Mutating a minibinder against a mycobacterial porin

An arginine stood out at one edge of this site on the target, a porin from Mycobacteriaceae: it hydrogen-bonded to the backbone of a binder loop while a binder leucine rested against it. All structures and binding changes described here were computed, and none was measured.

Target sequence (possibly one domain of the porin): MGLPNATHQASATAVKNIGAYISLHTDAGSTQITGSDEAAGITRKQTTWNAGAWNSGLGRFVYTGSEVNIPVAAGTIKGGGIWSAVSSGTFAGSDRFAGGDVIVAGTNGSIDVTPTVMG

Starting binder, 73 residues: GAVVVFRRRVRADDPEAVRRAREAAARAARELLERRPNRVYMAWTVRAADENGNEWMQFGVPEPDDGPLYPSD

Modelled complex:
Amino acid sequence: MGLPNATHQASATAVKNIGAYISLHTDAGSTQITGSDEAAGITRKQTTWNAGAWNSGLGRFVYTGSEVNIPVAAGTIKGGGIWSAVSSGTFAGSDRFAGGDVIVAGTNGSIDVTPTVMG
Amino acid sequence: GAVVVFRRRVRADDPEAVRRAREAAARAARELLERRPNRVYMAWTVRAADENGNEWMQFGVPEPDDGPLYPSD
């Protein structure tokens, strides 16, 4: 039971159109509706969304953004988020890393993040 | 430099491990999405180097395997 393909595409498109600025989050997930858990000291980086494509294995329309490099302070990052601007702006939401937390030790760390939106 | 630890990580320079990890991520994503057929999800593929310069990665979802259903912008 699900939605028609056109609706999946429209849903993904609406969300990716909120913005292209990628953030990192210390809790993330469905209970984080304001983005207040954004990791301290990061600078959001702008991705460029591709044209999108249907993924038949997932039954979803998928936008993939270009990889961005986000410098991070020591700490635990649980997920990523999307914003409409480099600072302030509209929070589109966040989700946790499916492969588990990213733990950064030491200084001058960074992670490369490739975002996707699946409708 | 920083030390990065993932639970489901693979060496980025091992193409077979990368392929298997991508497939495993796709299976996991499909199971999750079937339980929530109407929700929009965000997902993240992450790469980072450890203190020795070895690159590691974990997958959010596989790359799309079809073209768009509607014209792109």
């Amino acid at each position: 039971m699900g939605l028609p393909n056109a609706t999946h595409q429209a849903s993904a498109t609406a969300v990716k159109n909120i913005g292209a600025y990628i953030s990192l989050h210390t809790d993330a997930g469905s209970t984080q509706i304001t983005g207040s858990d954004e990791a301290a000291g990061i600078t959001r980086k702008q991705t460029t969304w591709n044209a999108g494509a249907w993924n038949s294995g997932l039954g979803r329309f998928v936008y993939t953004g270009s990889e961005v490099n986000i410098p991070v302070a020591a700490g635990t990052i649980k997920g990523g988020g999307i914003w409409s601007a480099v600072s302030s702006g509209t929070f589109a939401g966040s989700d946790r890393f499916a492969g588990g937390d990213v733990i950064v030790a030491g200084t001058n760390g960074s992670i490369d993040v490739t975002p996707t939106v699946m409708g | 430099g920083a030390v990065v630890v993932f639970r489901r990580r693979v060496r980025a320079d091992d193409p077979e491990a990368v392929r298997r990890a991508r497939e495993a991520a796709a299976r996991a994503a499909r199971e999750l999405l079937e339980r929530r057929p109407n929700r929009v999800y965000m997902a993240w593929t992450v790469r980072a180097a450890d203190e020795n310069g070895n690159e590691w990665m974990q997958f959010g979802v596989p790359e799309p395997d079809d073209g768009p259903l509607y014209p792109s912008d």

That arginine was the target's Arg60. Nearby, binder residues 41 to 47 ran alongside a target strand, pairing backbone to backbone with its Met118, Thr116, Thr114 and Asp112. The binder's Trp44 sat in a largely nonpolar pocket that included target Ile22, Ile82 and Phe97. Each variant below was made from the incumbent, meaning the best design up to that point, and compared with it.

1. Leu33Ala, in the binder's first helix, was predicted to weaken binding. Leucine had lain against target Leu58 and Arg60, whereas the short alanine reached only Arg60. The binder also shifted, and its Phe6 and Arg8 let go of target Val102 and Gly99. New contacts from binder Arg7 and Tyr41 apparently did not compensate.

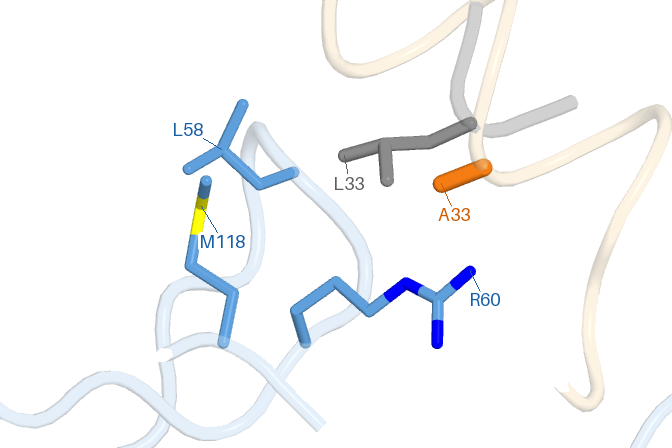
Leu33Ala, with the old side chain in gray, the new one in orange, and target Leu58, Arg60 and Met118 in blue. In every panel, a dashed line is a polar contact in that particular model; a bond that most other predictions lack is treated as absent in the text.

2. Leu33Glu weakened predicted binding severely. No reliable model of the complex emerged, so there were no new contacts to inspect. A glutamate might seem a natural partner for target Arg60, but it probably made a poor substitute for a nonpolar side chain against target Leu58.

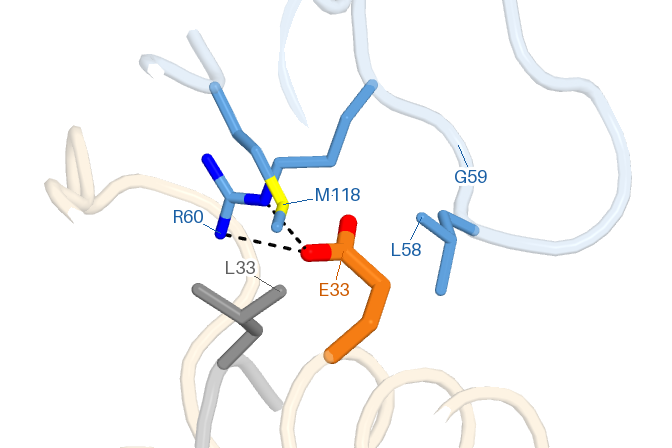
Leu33Glu beside target Leu58, Gly59, Arg60 and Met118.

3. With Pro37Tyr, in the loop after that helix, binding was predicted to weaken. The proline's backbone had hydrogen-bonded to target Arg60; tyrosine leaned on target Met1 instead, and binder Arg39 also lost its backbone bond to Arg60. Proline's rigidity may have helped present this loop to the arginine.

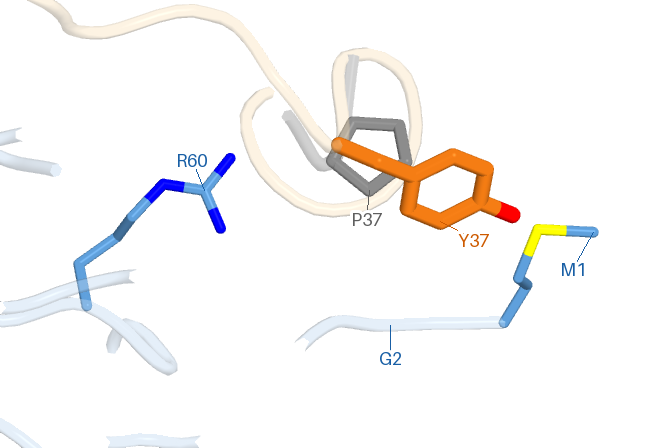
Pro37Tyr with target Met1, Gly2 and Arg60.

4. Ala43His, just before the binder's first strand, was predicted to weaken binding. Histidine kept the backbone pairing with target Thr116 and reached target Met118, but gave up alanine's other hydrogen bond to Thr116. The bond from binder Arg39 to target Arg60 went too, suggesting that the larger ring disturbed the local backbone.

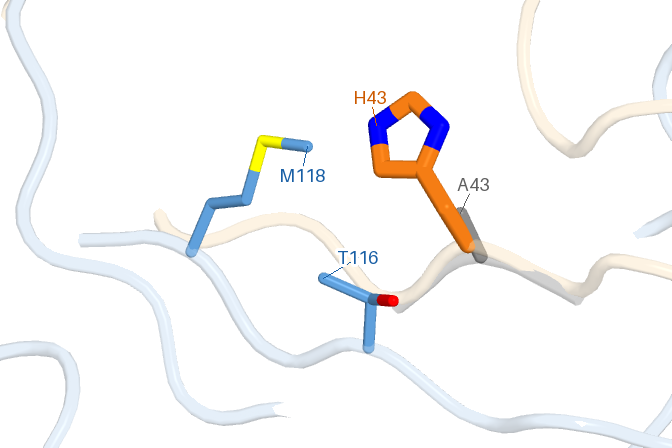
Ala43His next to target Thr116 and Met118.

5. Ala43Pro was predicted to strengthen binding, and this variant became the incumbent. Proline preserved alanine's hydrogen bonding to target Thr116 while fitting against both Thr116 and Met118. Elsewhere, binder Leu33 reached target Met118 and binder Trp44 bonded to the backbone of target Gly80, although some contacts were lost, including that of binder Pro37 with target Arg60. The compact ring plausibly added packing while holding the backbone in a suitable shape.

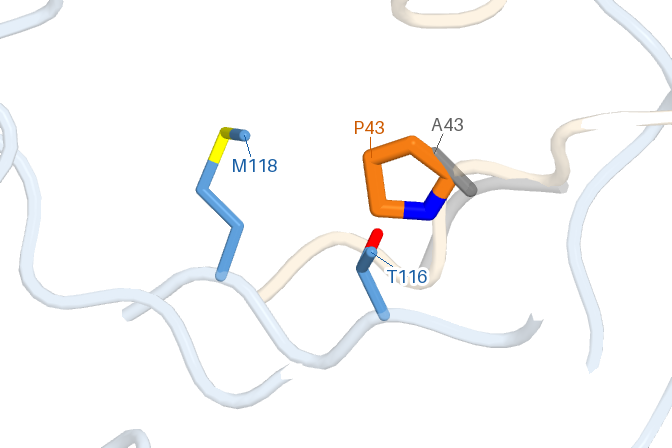
Ala43Pro next to target Thr116 and Met118.

6. Leu33Ala, now on the Pro43 background, weakened predicted binding sharply. In the incumbent, leucine touched target Leu58, Arg60 and Met118, and its backbone bonded to Arg60. With alanine, the binder could not be placed with confidence. The penalty was larger than before, perhaps because the leucine now tied together more of the site.

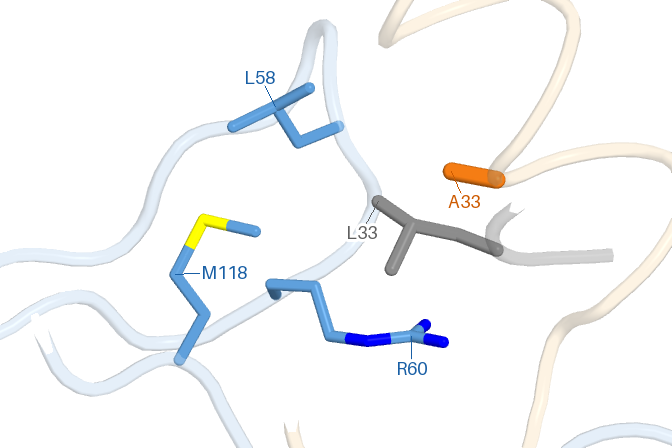
Leu33Ala among target Leu58, Arg60 and Met118.

7. Thr45Leu, in the first strand, was predicted to weaken binding greatly. Threonine had paired through its backbone with target Thr114, and the variant gave no dependable binding geometry. Leucine can make the same backbone bonds, so one possible explanation is that the beta-branched threonine better supported an extended strand.

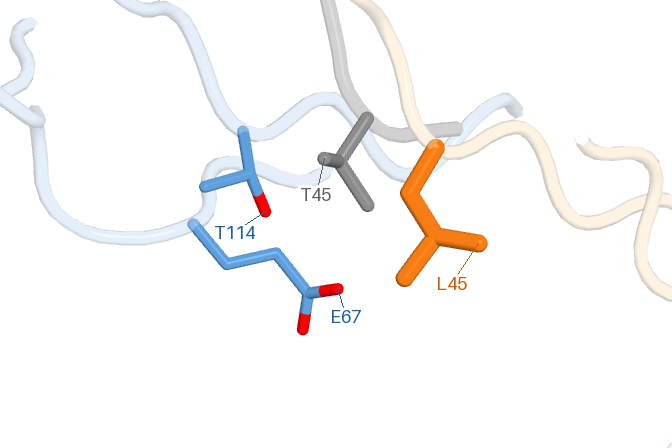
Thr45Leu with target Glu67 and Thr114.

8. For Tyr41Thr, in the loop leading into that strand, the prediction was much weaker binding. Tyrosine's only steady contact had been a backbone pairing with target Met118, yet the model became unreliable without it. That contact alone did not explain why the side chain mattered.

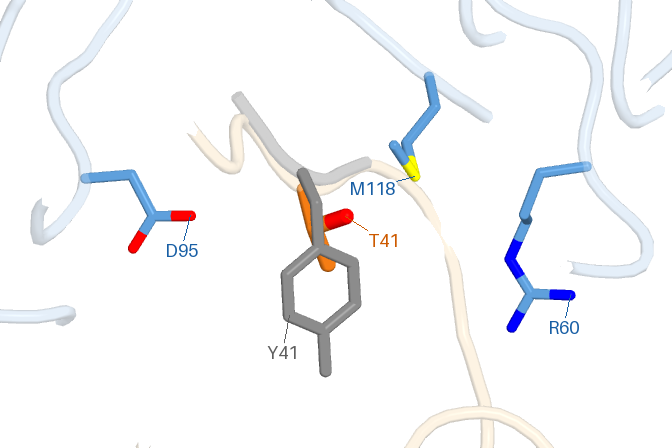
Tyr41Thr near target Arg60, Asp95 and Met118.

9. Arg30Gln, in the first helix, was predicted to weaken binding substantially. Arginine had only grazed target Gly57 and Leu58, but the glutamine variant had no trustworthy placement on the target. So little contact could not account for the result, and a role within the binder's own fold is only a guess.

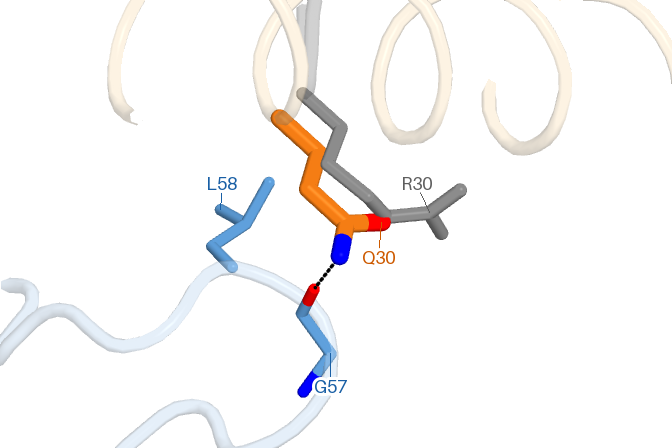
Arg30Gln near target Gly57 and Leu58.

10. Val4Asp, in the N-terminal loop, strengthened predicted binding and joined Ala43Pro in the incumbent. Valine had just brushed target Ile103, and aspartate made no lasting target contact. Binder Arg7 and Arg8 lost their hydrogen bonds around target Ala98 and Gly99, while binder Arg9 gained one to the backbone of target Asp101. Binder Trp56 and Asn38 also settled against target Val102 and Leu3, respectively. Any benefit was probably indirect, arising from a rearranged loop.

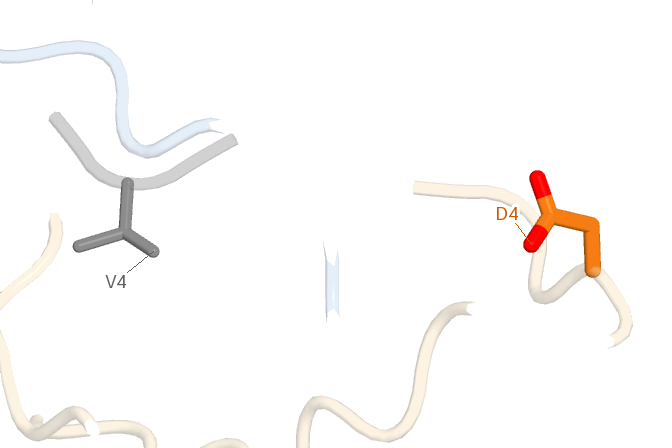
Val4Asp, with the old binder laid onto the new pose and no target residue close enough to draw.

11. Val61Leu, in the loop after the second strand, was predicted to weaken binding markedly. Valine had nestled against target Met118, whereas leucine only skimmed Met118 and Ala98. Binder Arg39 and Trp44 lost contacts with target Arg60 and Thr114, and a new salt bridge from binder Asp65 to target Arg96 did not rescue the variant. Shape seemed to matter more than added nonpolar bulk.

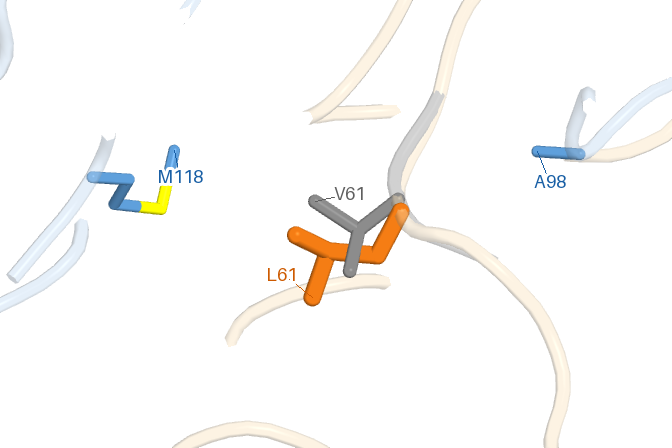
Val61Leu with target Ala98 and Met118.

12. Arg39His, in the loop following the helix, weakened binding in the prediction. Histidine retained the backbone hydrogen bond to target Arg60 but lost the salt bridge to target Asp95. Being shorter and mostly uncharged at neutral pH, it was presumably a poorer partner for that carboxylate.

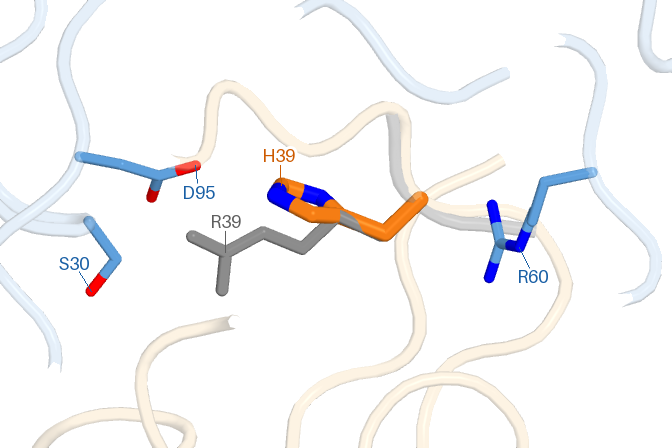
Arg39His among target Ser30, Arg60 and Asp95.

13. Tyr41Leu was predicted to weaken binding drastically. Where tyrosine had supported backbone pairing with target Met118, leucine yielded no credible complex. Taken with the threonine result, this suggested that neither a hydroxyl nor a nonpolar side chain was enough to replace tyrosine.

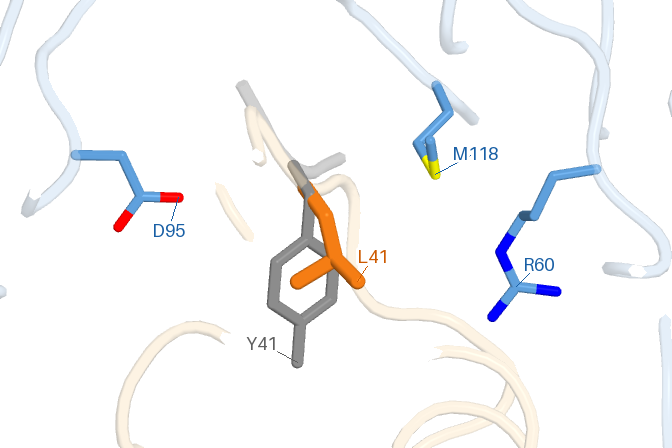
Tyr41Leu near target Arg60, Asp95 and Met118.

14. Tyr41Glu brought a large drop in predicted binding. The binder's position was again uncertain, leaving no evidence that glutamate could pair with nearby target Arg60. All three replacements removed the aromatic ring, which may have braced the loop for its pairing with target Met118.

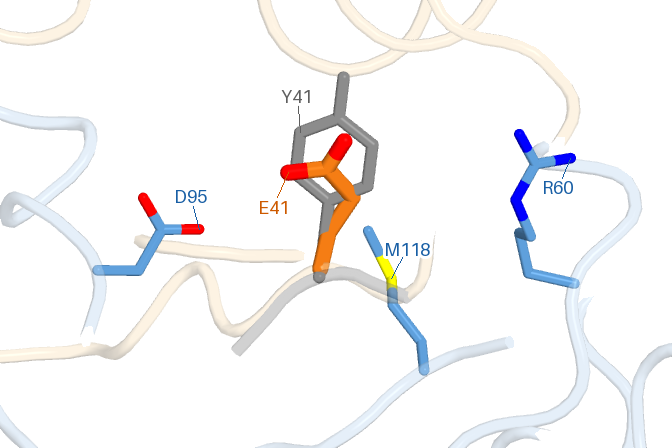
Tyr41Glu near target Arg60, Asp95 and Met118.

15. Gln58Asn, in the second strand, was predicted to weaken binding by a wide margin. Asparagine still lay against target Gly99 but lacked glutamine's hydrogen bond to the backbone of target Gly100, probably because it was a methylene shorter. Binder residues 5 to 7 gained contacts, while binder Arg9, Arg39 and Trp44 each lost some, so the disturbance spread well beyond the mutation.

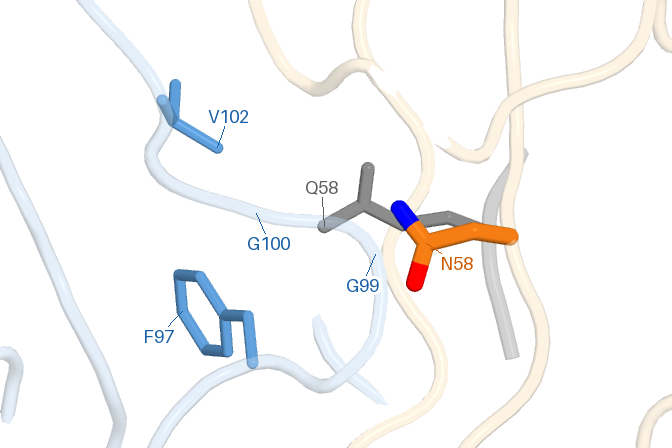
Gln58Asn beside target Phe97, Gly99, Gly100 and Val102.

16. With Phe6Asp, in the N-terminal loop, binding was predicted to strengthen, and the mutation was carried forward with Val4Asp/Ala43Pro. Phenylalanine had made only glancing contact with target Ala98 and Gly99, and aspartate held no steady contact. The sole change elsewhere was that binder Val46 left target Val113, so the contacts did not explain the gain. An exposed position may simply have suited a charged residue better.

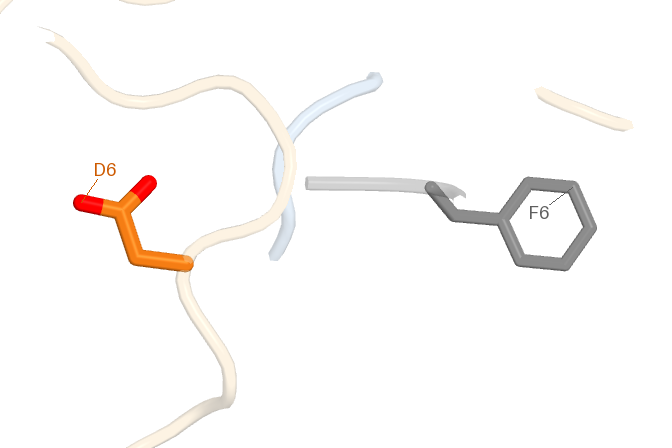
Phe6Asp, with the old binder laid onto the new pose and no target residue near enough to show.

17. Pro37Leu was predicted to weaken binding heavily. By now the proline lay only lightly against target His8 and Arg60, yet leucine left the complex without a dependable model. As with tyrosine at this position, losing proline's restraint on the loop seemed the likelier cause than losing a direct contact.

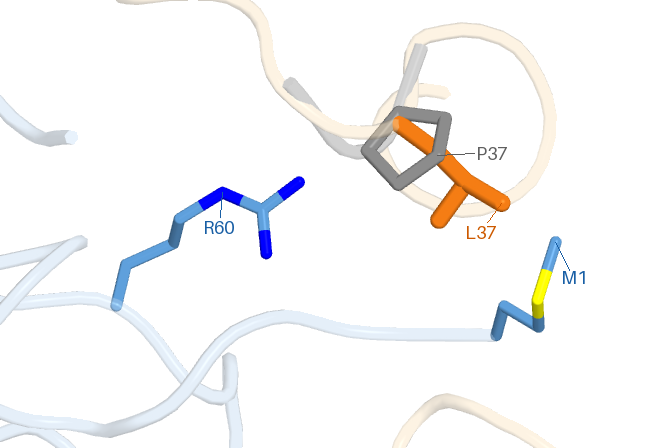
Pro37Leu with target Met1 and Arg60.

18. Arg39Ile made predicted binding far weaker. Both the salt bridge to target Asp95 and the backbone bond to target Arg60 disappeared, and isoleucine scarcely met target Arg60 and Met118. Binder Val40 also left target Gly119, and binder Pro43 lost a hydrogen bond to target Thr116. Histidine had preserved the Arg60 bond, which may be why it cost less.

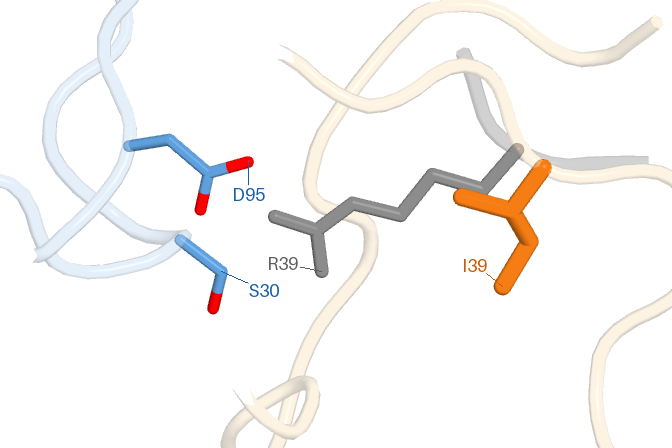
Arg39Ile with target Ser30 and Asp95.

19. Arg8Ser, in the N-terminal loop, left predicted binding essentially unchanged, and the incumbent stayed. Arginine had been in marginal contact with target Ala98 and Gly99, and serine was similarly marginal at Gly99. That fitted a position whose hydrogen bonds to the target had already gone with Val4Asp.

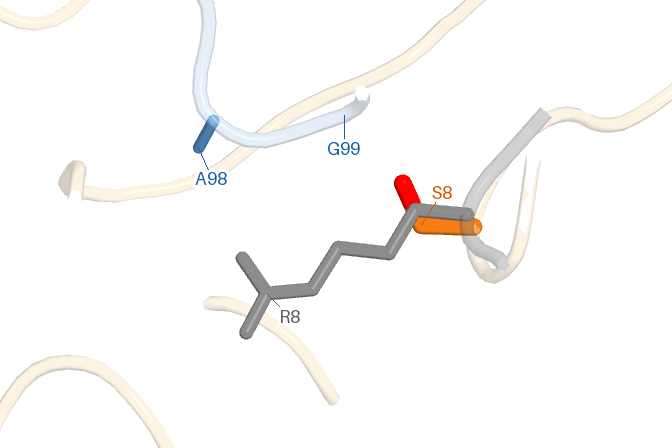
Arg8Ser near target Ala98 and Gly99.

The best design overall was Val4Asp/Phe6Asp/Ala43Pro. It was predicted to bind far more strongly than the starting binder, and its interface was modelled with confidence.

Final sequence: GAVDVDRRRVRADDPEAVRRAREAAARAARELLERRPNRVYMPWTVRAADENGNEWMQFGVPEPDDGPLYPSD

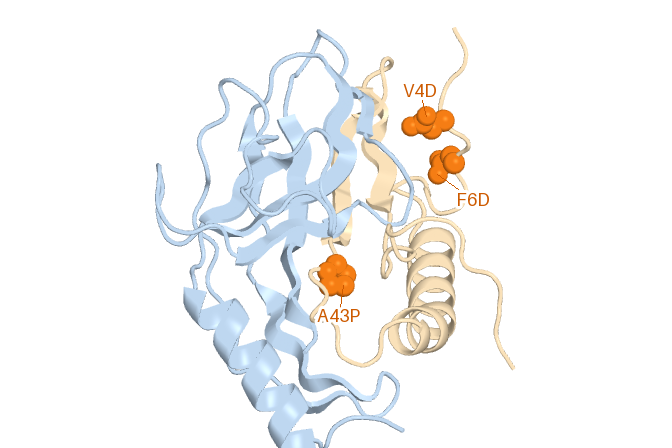
The whole final complex, with the target in pale blue, the binder in pale orange and the side chains of Val4Asp/Phe6Asp/Ala43Pro as orange spheres.

For this target, the predictions favored a binder whose residues 41 to 47 paired with the strand running from target Asp112 to Met118. In the final model, binder Trp44 filled the nonpolar pocket and bonded to the backbone of target Gly80 and Asp95. Binder Met42 and Val46 added packing on either side, and binder Arg47 formed salt bridges with target Glu67 and Asp112. Those four positions were never mutated, so their importance was inferred from contacts alone.

Among the binder positions tested, the predictions favored a nonpolar leucine at 33, a compact proline at 43 and a valine at 61, all gathered around target Met118. They also preferred a long, positive arginine at 39 for target Asp95, and a glutamine at 58 that could reach the backbone of target Gly100. At the peripheral positions 4 and 6, aspartate did better than the original hydrophobic residues, while position 8 tolerated serine.

The changes to avoid, by the same predictions, were shrinking or charging binder position 33, adding bulk beyond proline at 43 or valine at 61, and shortening the side chains at 39 and 58. Binder Arg30, Pro37, Tyr41 and Thr45 were also best left alone: their side chains showed little direct contact with the target, yet every replacement tried was predicted to weaken binding.